# Tuning an antibody against a helical DUF2508 protein

Start with a phenylalanine. It sits on a helix of our target, a DUF2508 family protein from Eubacteriales, where loops from the starting antibody's heavy chain converge on its ring.

Here is the target: MKIKDAAPVQDSRKQQLLEDIARTKSALDRAYSNFENVIDPDLIDSSIYELQSIQMRYRFLLRQASLLEESS

And here is the starting Fv: VH: QVQLLESGGKLVKPGGSLRLSCAASGFRFSYTGMIWIRQAPGKGLEWISYINSDGSTTIYADSLMGRFTISRDNAKNSLYLQMNSLRTEDTAVYYCARLRGLDSSLFLTLGGLEHWGQGTLVTVSS VL: DIVMTQSPLSLPVTPGEPASISCRSSQSPSNSEGSLYKEWYLQKPGQSPQLLIYLISLRASGVPDRFSGSGSGTDFTLKISRVEAEDAGVYYCMQRLEDSATFGGGTKVEIK

Modelled complex:
Amino acid sequence: MKIKDAAPVQDSRKQQLLEDIARTKSALDRAYSNFENVIDPDLIDSSIYELQSIQMRYRFLLRQASLLEESS
Amino acid sequence: QVQLLESGGKLVKPGGSLRLSCAASGFRFSYTGMIWIRQAPGKGLEWISYINSDGSTTIYADSLMGRFTISRDNAKNSLYLQMNSLRTEDTAVYYCARLRGLDSSLFLTLGGLEHWGQGTLVTVSS
Amino acid sequence: DIVMTQSPLSLPVTPGEPASISCRSSQSPSNSEGSLYKEWYLQKPGQSPQLLIYLISLRASGVPDRFSGSGSGTDFTLKISRVEAEDAGVYYCMQRLEDSATFGGGTKVEIK
Repeated sequence: MKIKDAAPVQDSRKQQLLEDIARTKSALDRAYSNFENVIDPDLIDSSIYELQSIQMRYRFLLRQASLLEESS
Repeated sequence: QVQLLESGGKLVKPGGSLRLSCAASGFRFSYTGMIWIRQAPGKGLEWISYINSDGSTTIYADSLMGRFTISRDNAKNSLYLQMNSLRTEDTAVYYCARLRGLDSSLFLTLGGLEHWGQGTLVTVSS
Repeated sequence: DIVMTQSPLSLPVTPGEPASISCRSSQSPSNSEGSLYKEWYLQKPGQSPQLLIYLISLRASGVPDRFSGSGSGTDFTLKISRVEAEDAGVYYCMQRLEDSATFGGGTKVEIK
């Protein structure tokens, strides 16, 4: 088994989570912009459900990243 | 475009009361948490208070000792700060800012404080 | 409760040179999620504060890539790789918790 010296596993996981957070933040920004610009009441309601879903994922990722920060 | 405009700052004697307003436009005010921040002349920034989107939750900095009340009127897109028992150390520029996001909080926001008002000056002096 | 200590308090910088500002929180957040809510703001003379960095290391929209943030535990740092004249002003770190937000005391960056 040949494993090169790399960043500590915890630093690697933190970096991966930060990348996932950035991706999810980008999706949130797009969904939030849509929510701010739609006028039709049904589209407003649709955009709220979409935002709630993405915000839940965002919160989950932030919680995971903070748990790694605690163990470091 | 997001706009926040504070008003109501003026000269007030110690022990007096004053109500500040923050008029909001360019975003869905009723879905967003809001905060007040102040800055004494020549000094740093100090967070004062938070209110959630429907006004059911409010949080205050301990330094206020119960003298200030944050409130909102979502029908008027307006945020308020009622200040009582004013002291000279309350002299500051008062800013409102939004916590971007759906039902945002001090934690759960889509970023930092990207949009601040221009501020309104409260002077507490004899 | 939480004290945010910035250093240095004043930072004279020659244009084109790097700058570094440190911030230390007096205690870790009681909530583990709060460890990530660390931000940097710049207040230019006569202006409202503007966001530079959030979530320790993410740049706000429109912020040049010469600004970078990093941090671990109670310590976090703002770096400017090459200071420009328009970077002058007072820099504030900030930590947000579930029930409070605390700014550092500020670092005045002056262009020599």

Every structure and every verdict on binding here comes from computation, with nothing measured. HC and LC mark the antibody's heavy and light chains, each numbered sequentially. Each variant builds on the best so far, which I call the working design.

## 1. HC R28->Y and LC S32->I

Our first variant, HC R28->Y with LC S32->I, is predicted to be a much weaker binder. HC R28, in CDR-H1, hydrogen-bonds to the backbone of target F35 and V38 and rests against F35 and I44. LC S32, in CDR-L1, makes a backbone hydrogen bond to target S66. Tyrosine may not reproduce arginine's bonds, but the variant has no reliable pose to check.

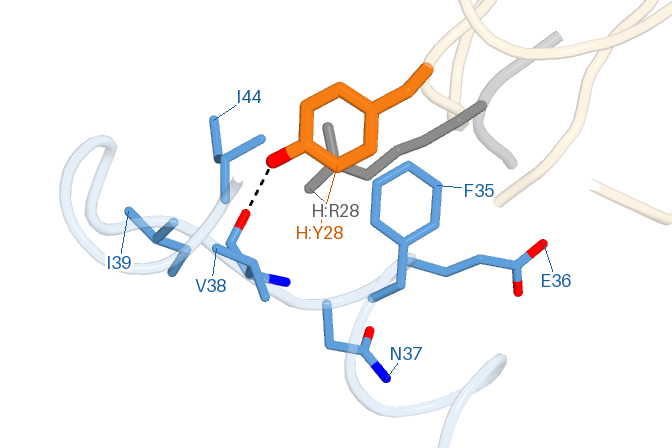
HC R28->Y near target F35, V38 and I44, with the old side chain gray, the new one orange and target residues blue. In every panel, a dashed line is a polar contact in that particular model; the text follows the consensus of the predictions, so the two can differ.

## 2. HC Y31->R and HC R98->N

The computed effect of HC Y31->R with HC R98->N is strongly negative. HC Y31, in CDR-H1, lies against target F35 and I48, while HC R98, in CDR-H3, forms a salt bridge with target E36. The new pose is uncertain. Bringing charge to a hydrophobic patch could hurt, and so could removing the bridge.

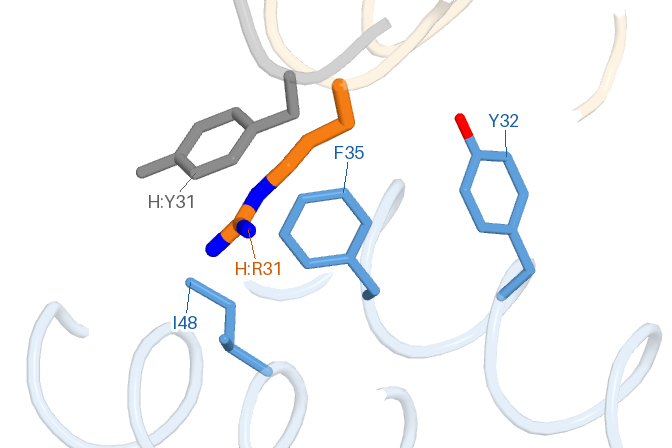
HC Y31->R, overlaid on the earlier pose, near target Y32, F35 and I48.

## 3. HC R28->Y and LC S32->K

Pair HC R28->Y with LC S32->K, and we probably get a worse binder. Again there is no trustworthy pose. The drop is smaller than in variant 1, and only LC position 32 differs, so lysine seems to suit it better than isoleucine.

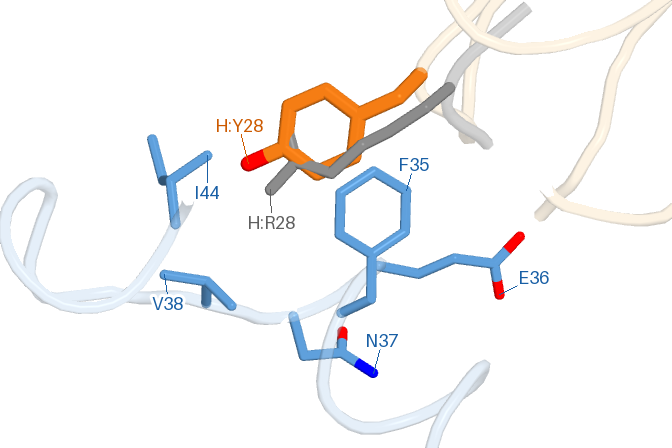
HC R28->Y beside target F35, V38 and I44.

## 4. HC L106->F and HC L110->P

With HC L106->F and HC L110->P, both in CDR-H3, the predicted hit is weaker than the working design. HC position 106 makes no lasting contact either way. HC L110 covers target L28 and Y32, and its backbone hydrogen-bonds to target K25; proline meets target Y58 instead. HC E114 gains a salt bridge with target K25, apparently too little compensation.

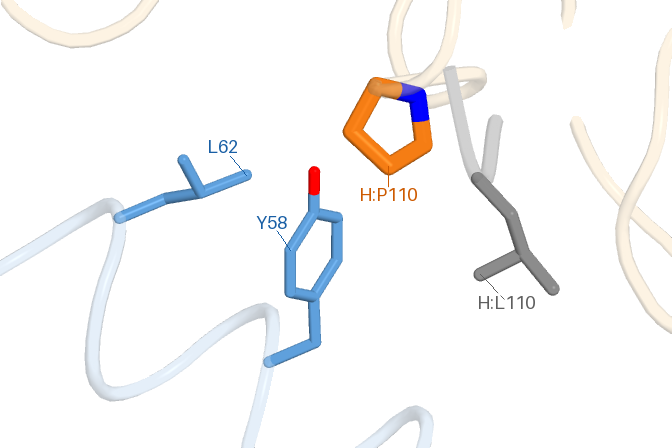
HC L110->P near target Y58 and L62, with the old binder overlaid on the new pose.

## 5. HC L108->Q and LC L36->G

The way I read the prediction, HC L108->Q with LC L36->G is a loss for binding. In CDR-H3, HC L108 leans on target R59, which glutamine only grazes. In CDR-L1, LC L36 covers target L62, A65 and S66, and glycine has no side chain to do that. The pose shifts, and HC T32, LC S32 and LC E33 lose contacts too, suggesting that a leucine was steadying it.

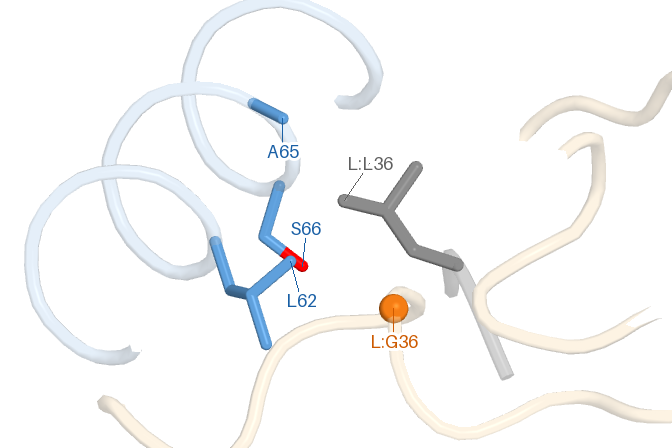
LC L36->G opposite target L62, A65 and S66.

## 6. HC L102->F and LC E33->W

In the variant with HC L102->F and LC E33->W, the modelled interaction is greatly weakened. HC L102, in CDR-H3, nestles among target F35, I48, L51 and Q52, and LC E33, in CDR-L1, forms a salt bridge with target R63. Tryptophan cannot keep that charge pair, but without a dependable pose we cannot apportion blame.

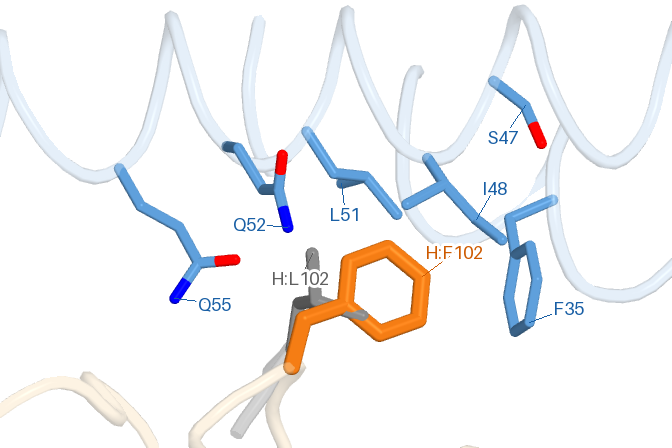
HC L102->F among target F35, I48, L51, Q52 and Q55.

## 7. HC G111->A and LC L36->K

Built from the working design, HC G111->A with LC L36->K is expected to bind far more weakly. HC G111, in CDR-H3, only brushes target K25. No clear pose emerges, but alanine may constrain that loop, and lysine brings charge to where LC L36 meets the nonpolar target L62 and A65.

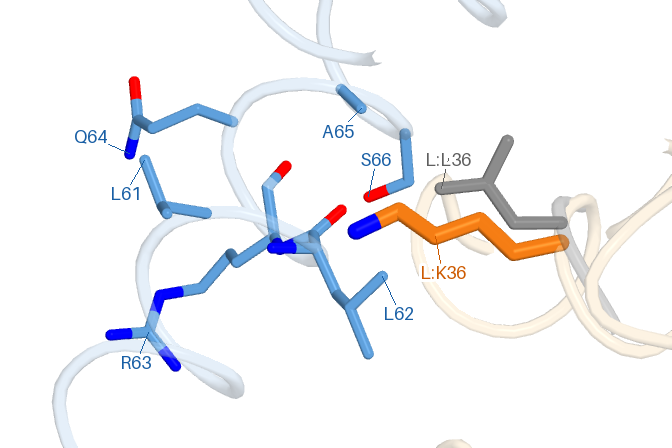
LC L36->K, overlaid on the earlier pose, near target L62, A65 and S66.

## 8. HC R28->F and HC G101->S

HC R28->F with HC G101->S has a sharply negative predicted effect. Phenylalanine cannot supply arginine's hydrogen bonds to the target backbone. HC G101, in CDR-H3, skims target Y32 and Q55, where serine might crowd. The pose is unresolved, so both explanations remain inferences.

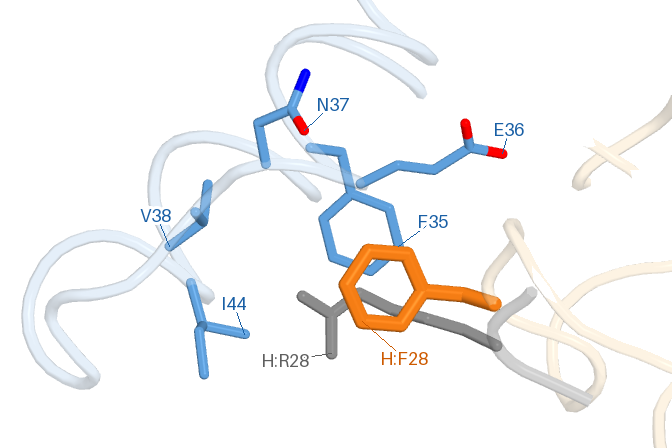
HC R28->F beside target F35, V38 and I44.

## 9. HC L110->R and LC S35->N

HC L110->R with LC S35->N is probably a much worse binder. LC S35, in CDR-L1, has only a glancing contact with target S66. HC L110 lies against target L28 and Y32, close to target K25, so a positive charge could be unwelcome. There is no firm pose to confirm that.

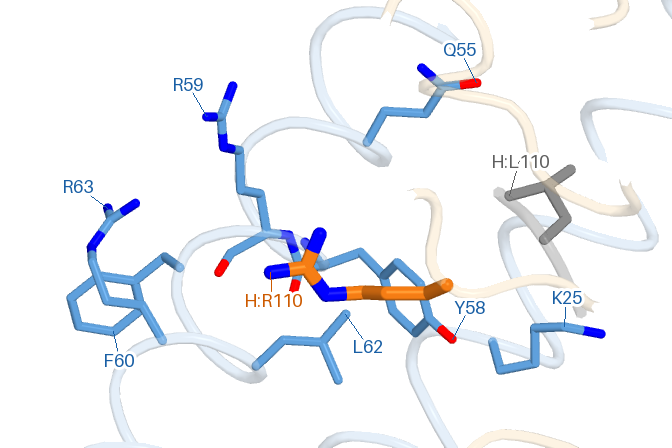
HC L110->R, overlaid on the earlier pose, near target K25, Y58 and R59.

## 10. HC Y31->L and LC S32->Y

The binder with HC Y31->L and LC S32->Y is a far weaker hit in the prediction. One swap shrinks the side chain against target F35 and I48, and the other puts a large ring near target S66. The model cannot place this variant with confidence, so contacts do not explain the drop.

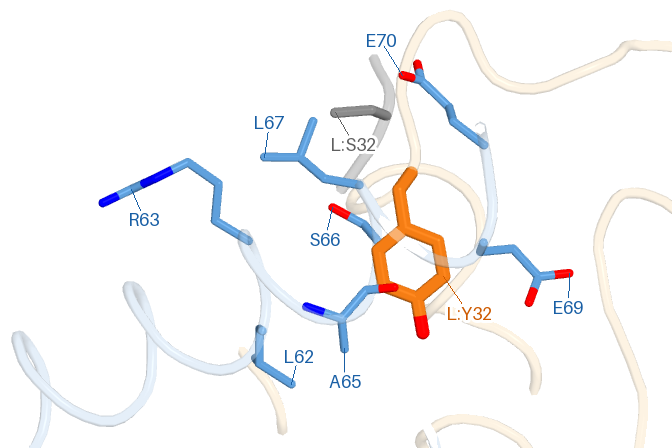
LC S32->Y, overlaid on the earlier pose, near target S66, E69 and E70.

## 11. HC R100->Q and LC S32->K

As I see it, HC R100->Q with LC S32->K is a predicted gain for binding. HC R100, in CDR-H3, lies against target Y32 and forms a salt bridge with target D29, but sits near the like-charged target K25. Neutral glutamine hydrogen-bonds to both K25 and D29 and touches target L28. LC K32 trades the bond to target S66 for contact with the acidic target E70.

Elsewhere, the backbones of HC G101 and L102 now bond to target Y32, and HC F27 meets target E36. HC T32 loses its hydrogen bond and LC E33 its salt bridge. Better charge matching plausibly helps at either swapped site, and both swaps enter the working design.

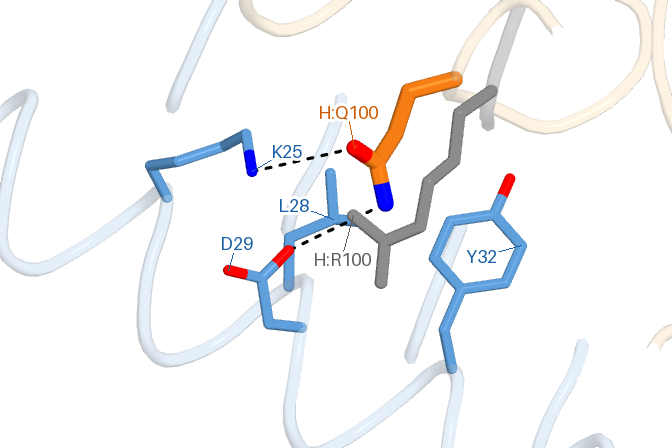
HC R100->Q among target K25, L28, D29 and Y32.

## 12. HC Y31->R and LC L55->W

With HC Y31->R and LC L55->W, the computed interaction is severely weakened, and no convincing pose remains. Arginine again replaces the ring against target F35 and I48. LC L55, in CDR-L2, rests on target L62, where tryptophan may be too bulky. Either could be responsible.

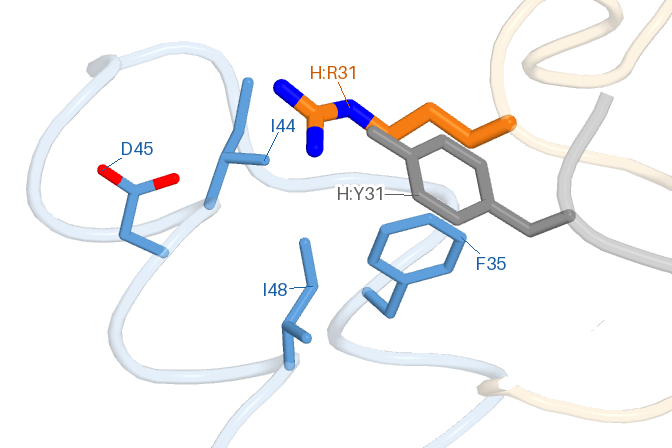
HC Y31->R near target F35, I44 and I48.

## 13. HC L102->Y and HC L110->F

The variant with HC L102->Y and HC L110->F is predicted to be neither stronger nor weaker. Tyrosine keeps target I48, L51 and the backbone bond to Q55, adds Q52, and loses the bond to target Y32. Phenylalanine covers target L28, Q55 and Y58, as leucine now does. HC Q100 and LC L36 give up some contact. Rings seem to fit without adding anything, and the leucines stay.

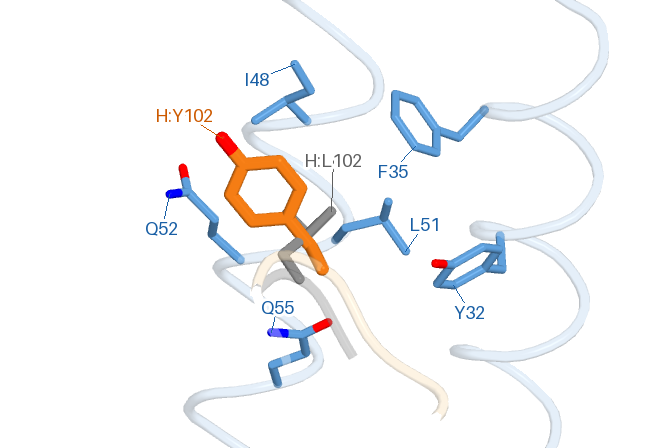
HC L102->Y among target Y32, I48, L51, Q52 and Q55.

## 14. HC T32->N and HC L108->T

The modelled effect of HC T32->N with HC L108->T is positive. In CDR-H1, threonine has no steady contact by now, and asparagine just reaches target Y32. HC position 108 only grazes target R59, before and after, and HC Q100 loses its bond to target K25. These contacts do not explain the gain. We carry both swaps into the working design.

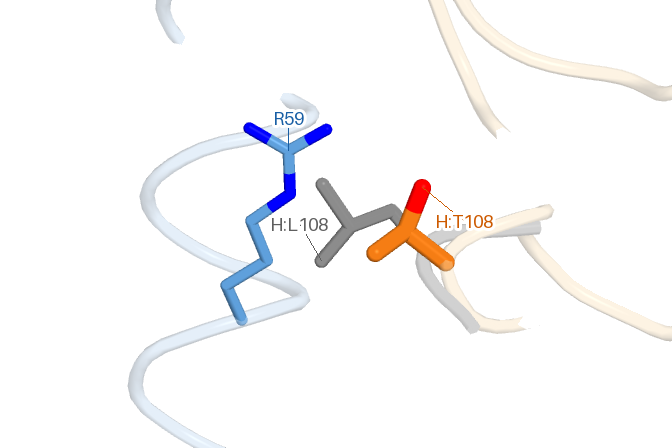
HC L108->T beside target R59.

## 15. HC G26->P and HC Y31->L

HC G26->P with HC Y31->L is probably a neutral change. HC position 26, in CDR-H1, brushes target E36 either way. HC L31 keeps target F35 but loses I48, as does HC L102. A smaller hydrophobic residue thus seems tolerable here, which casts suspicion on LC S32->Y in variant 10, although the background differs. We keep neither swap.

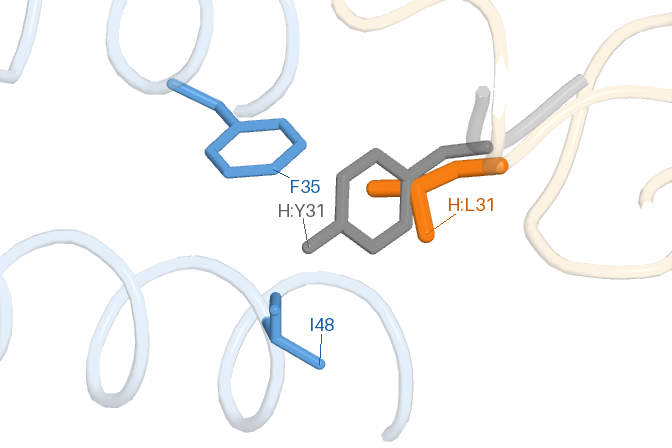
HC Y31->L beside target F35 and I48.

## 16. HC G111->S and LC Y37->F

With HC G111->S and LC Y37->F, the expected hit is weaker than the working design. The backbone of HC G111 now hydrogen-bonds to target Y58; serine loses that bond and lies against target K25. LC position 37, in CDR-L1, keeps target L62. HC L110 loses target Q55, and LC L36 loses target E69. I suspect CDR-H3 needs glycine's flexibility, though the missing tyrosine hydroxyl could matter.

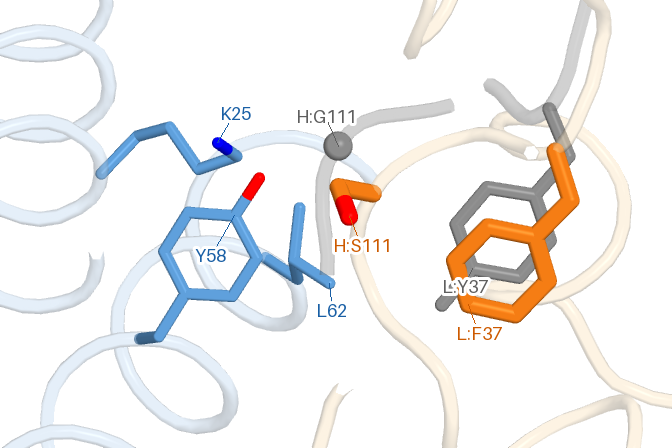
HC G111->S and LC Y37->F near target K25, Y58 and L62.

## 17. HC T108->N and LC L36->I

By the prediction, HC T108->N with LC L36->I is a large loss for binding. Asparagine drops the faint contact with target R59, while isoleucine keeps target L62, A65, S66 and E69. Elsewhere, HC F27 leaves target E36 and HC G111 loses its bond to target Y58. The loops may have resettled, but the local changes hardly explain such a fall.

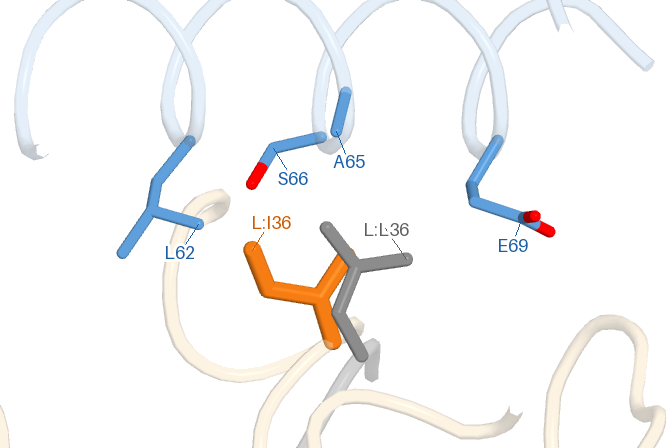
LC L36->I against target L62, A65, S66 and E69.

## 18. HC F27->H and LC L58->V

In the variant with HC F27->H and LC L58->V, the predicted interaction is much weakened. Histidine, in CDR-H1, keeps the contact with target E36. LC L58, in CDR-L2, reaches target L18 and I21, whereas the shorter valine only skims target K25 and Y58. Lost hydrophobic contact is the visible suspect, though histidine may contribute.

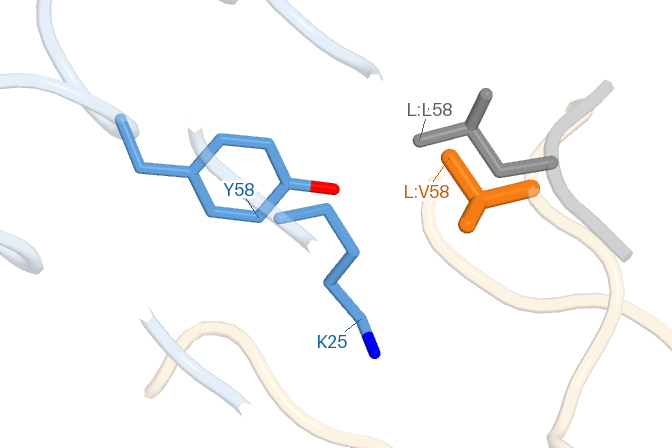
LC L58->V near target K25 and Y58, with the old binder overlaid on the new pose.

## The final design and what the target wants

The best design is variant 14: VH: QVQLLESGGKLVKPGGSLRLSCAASGFRFSYNGMIWIRQAPGKGLEWISYINSDGSTTIYADSLMGRFTISRDNAKNSLYLQMNSLRTEDTAVYYCARLQGLDSSLFTTLGGLEHWGQGTLVTVSS VL: DIVMTQSPLSLPVTPGEPASISCRSSQSPSNKEGSLYKEWYLQKPGQSPQLLIYLISLRASGVPDRFSGSGSGTDFTLKISRVEAEDAGVYYCMQRLEDSATFGGGTKVEIK

It carries HC T32->N, HC R100->Q, HC L108->T and LC S32->K. It is predicted to bind far better than the start, with a confidently modelled interface.

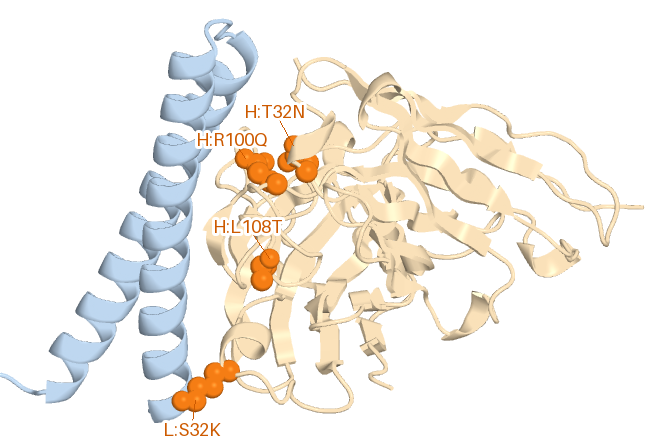
The whole final complex, with the target pale blue, the binder pale orange and side chains that differ from the start as orange spheres.

The predictions favor hydrophobic coverage along the target's helices. HC Y31 and L102 cover the patch of target F35, I48 and L51, and HC L110 covers target L28 and Y58. LC L36, Y37 and L55 surround target L62, while LC L58 reaches target L18 and I21.

Around those patches, they favor matched polar groups: HC R28 for the backbone of target F35 and V38, neutral HC Q100 at target D29, and salt bridges from HC E114 to target K25 and LC K32 to target E70. The glycines at HC 101 and 111 bond through their backbones to target Y32 and Y58.

They disfavor rings at HC 28, side chains on those glycines, positive charge at HC 31, HC 110 or LC 36, and shortening LC L36 or L58. Since every swap comes with a partner, treat these single-position lessons as inferences.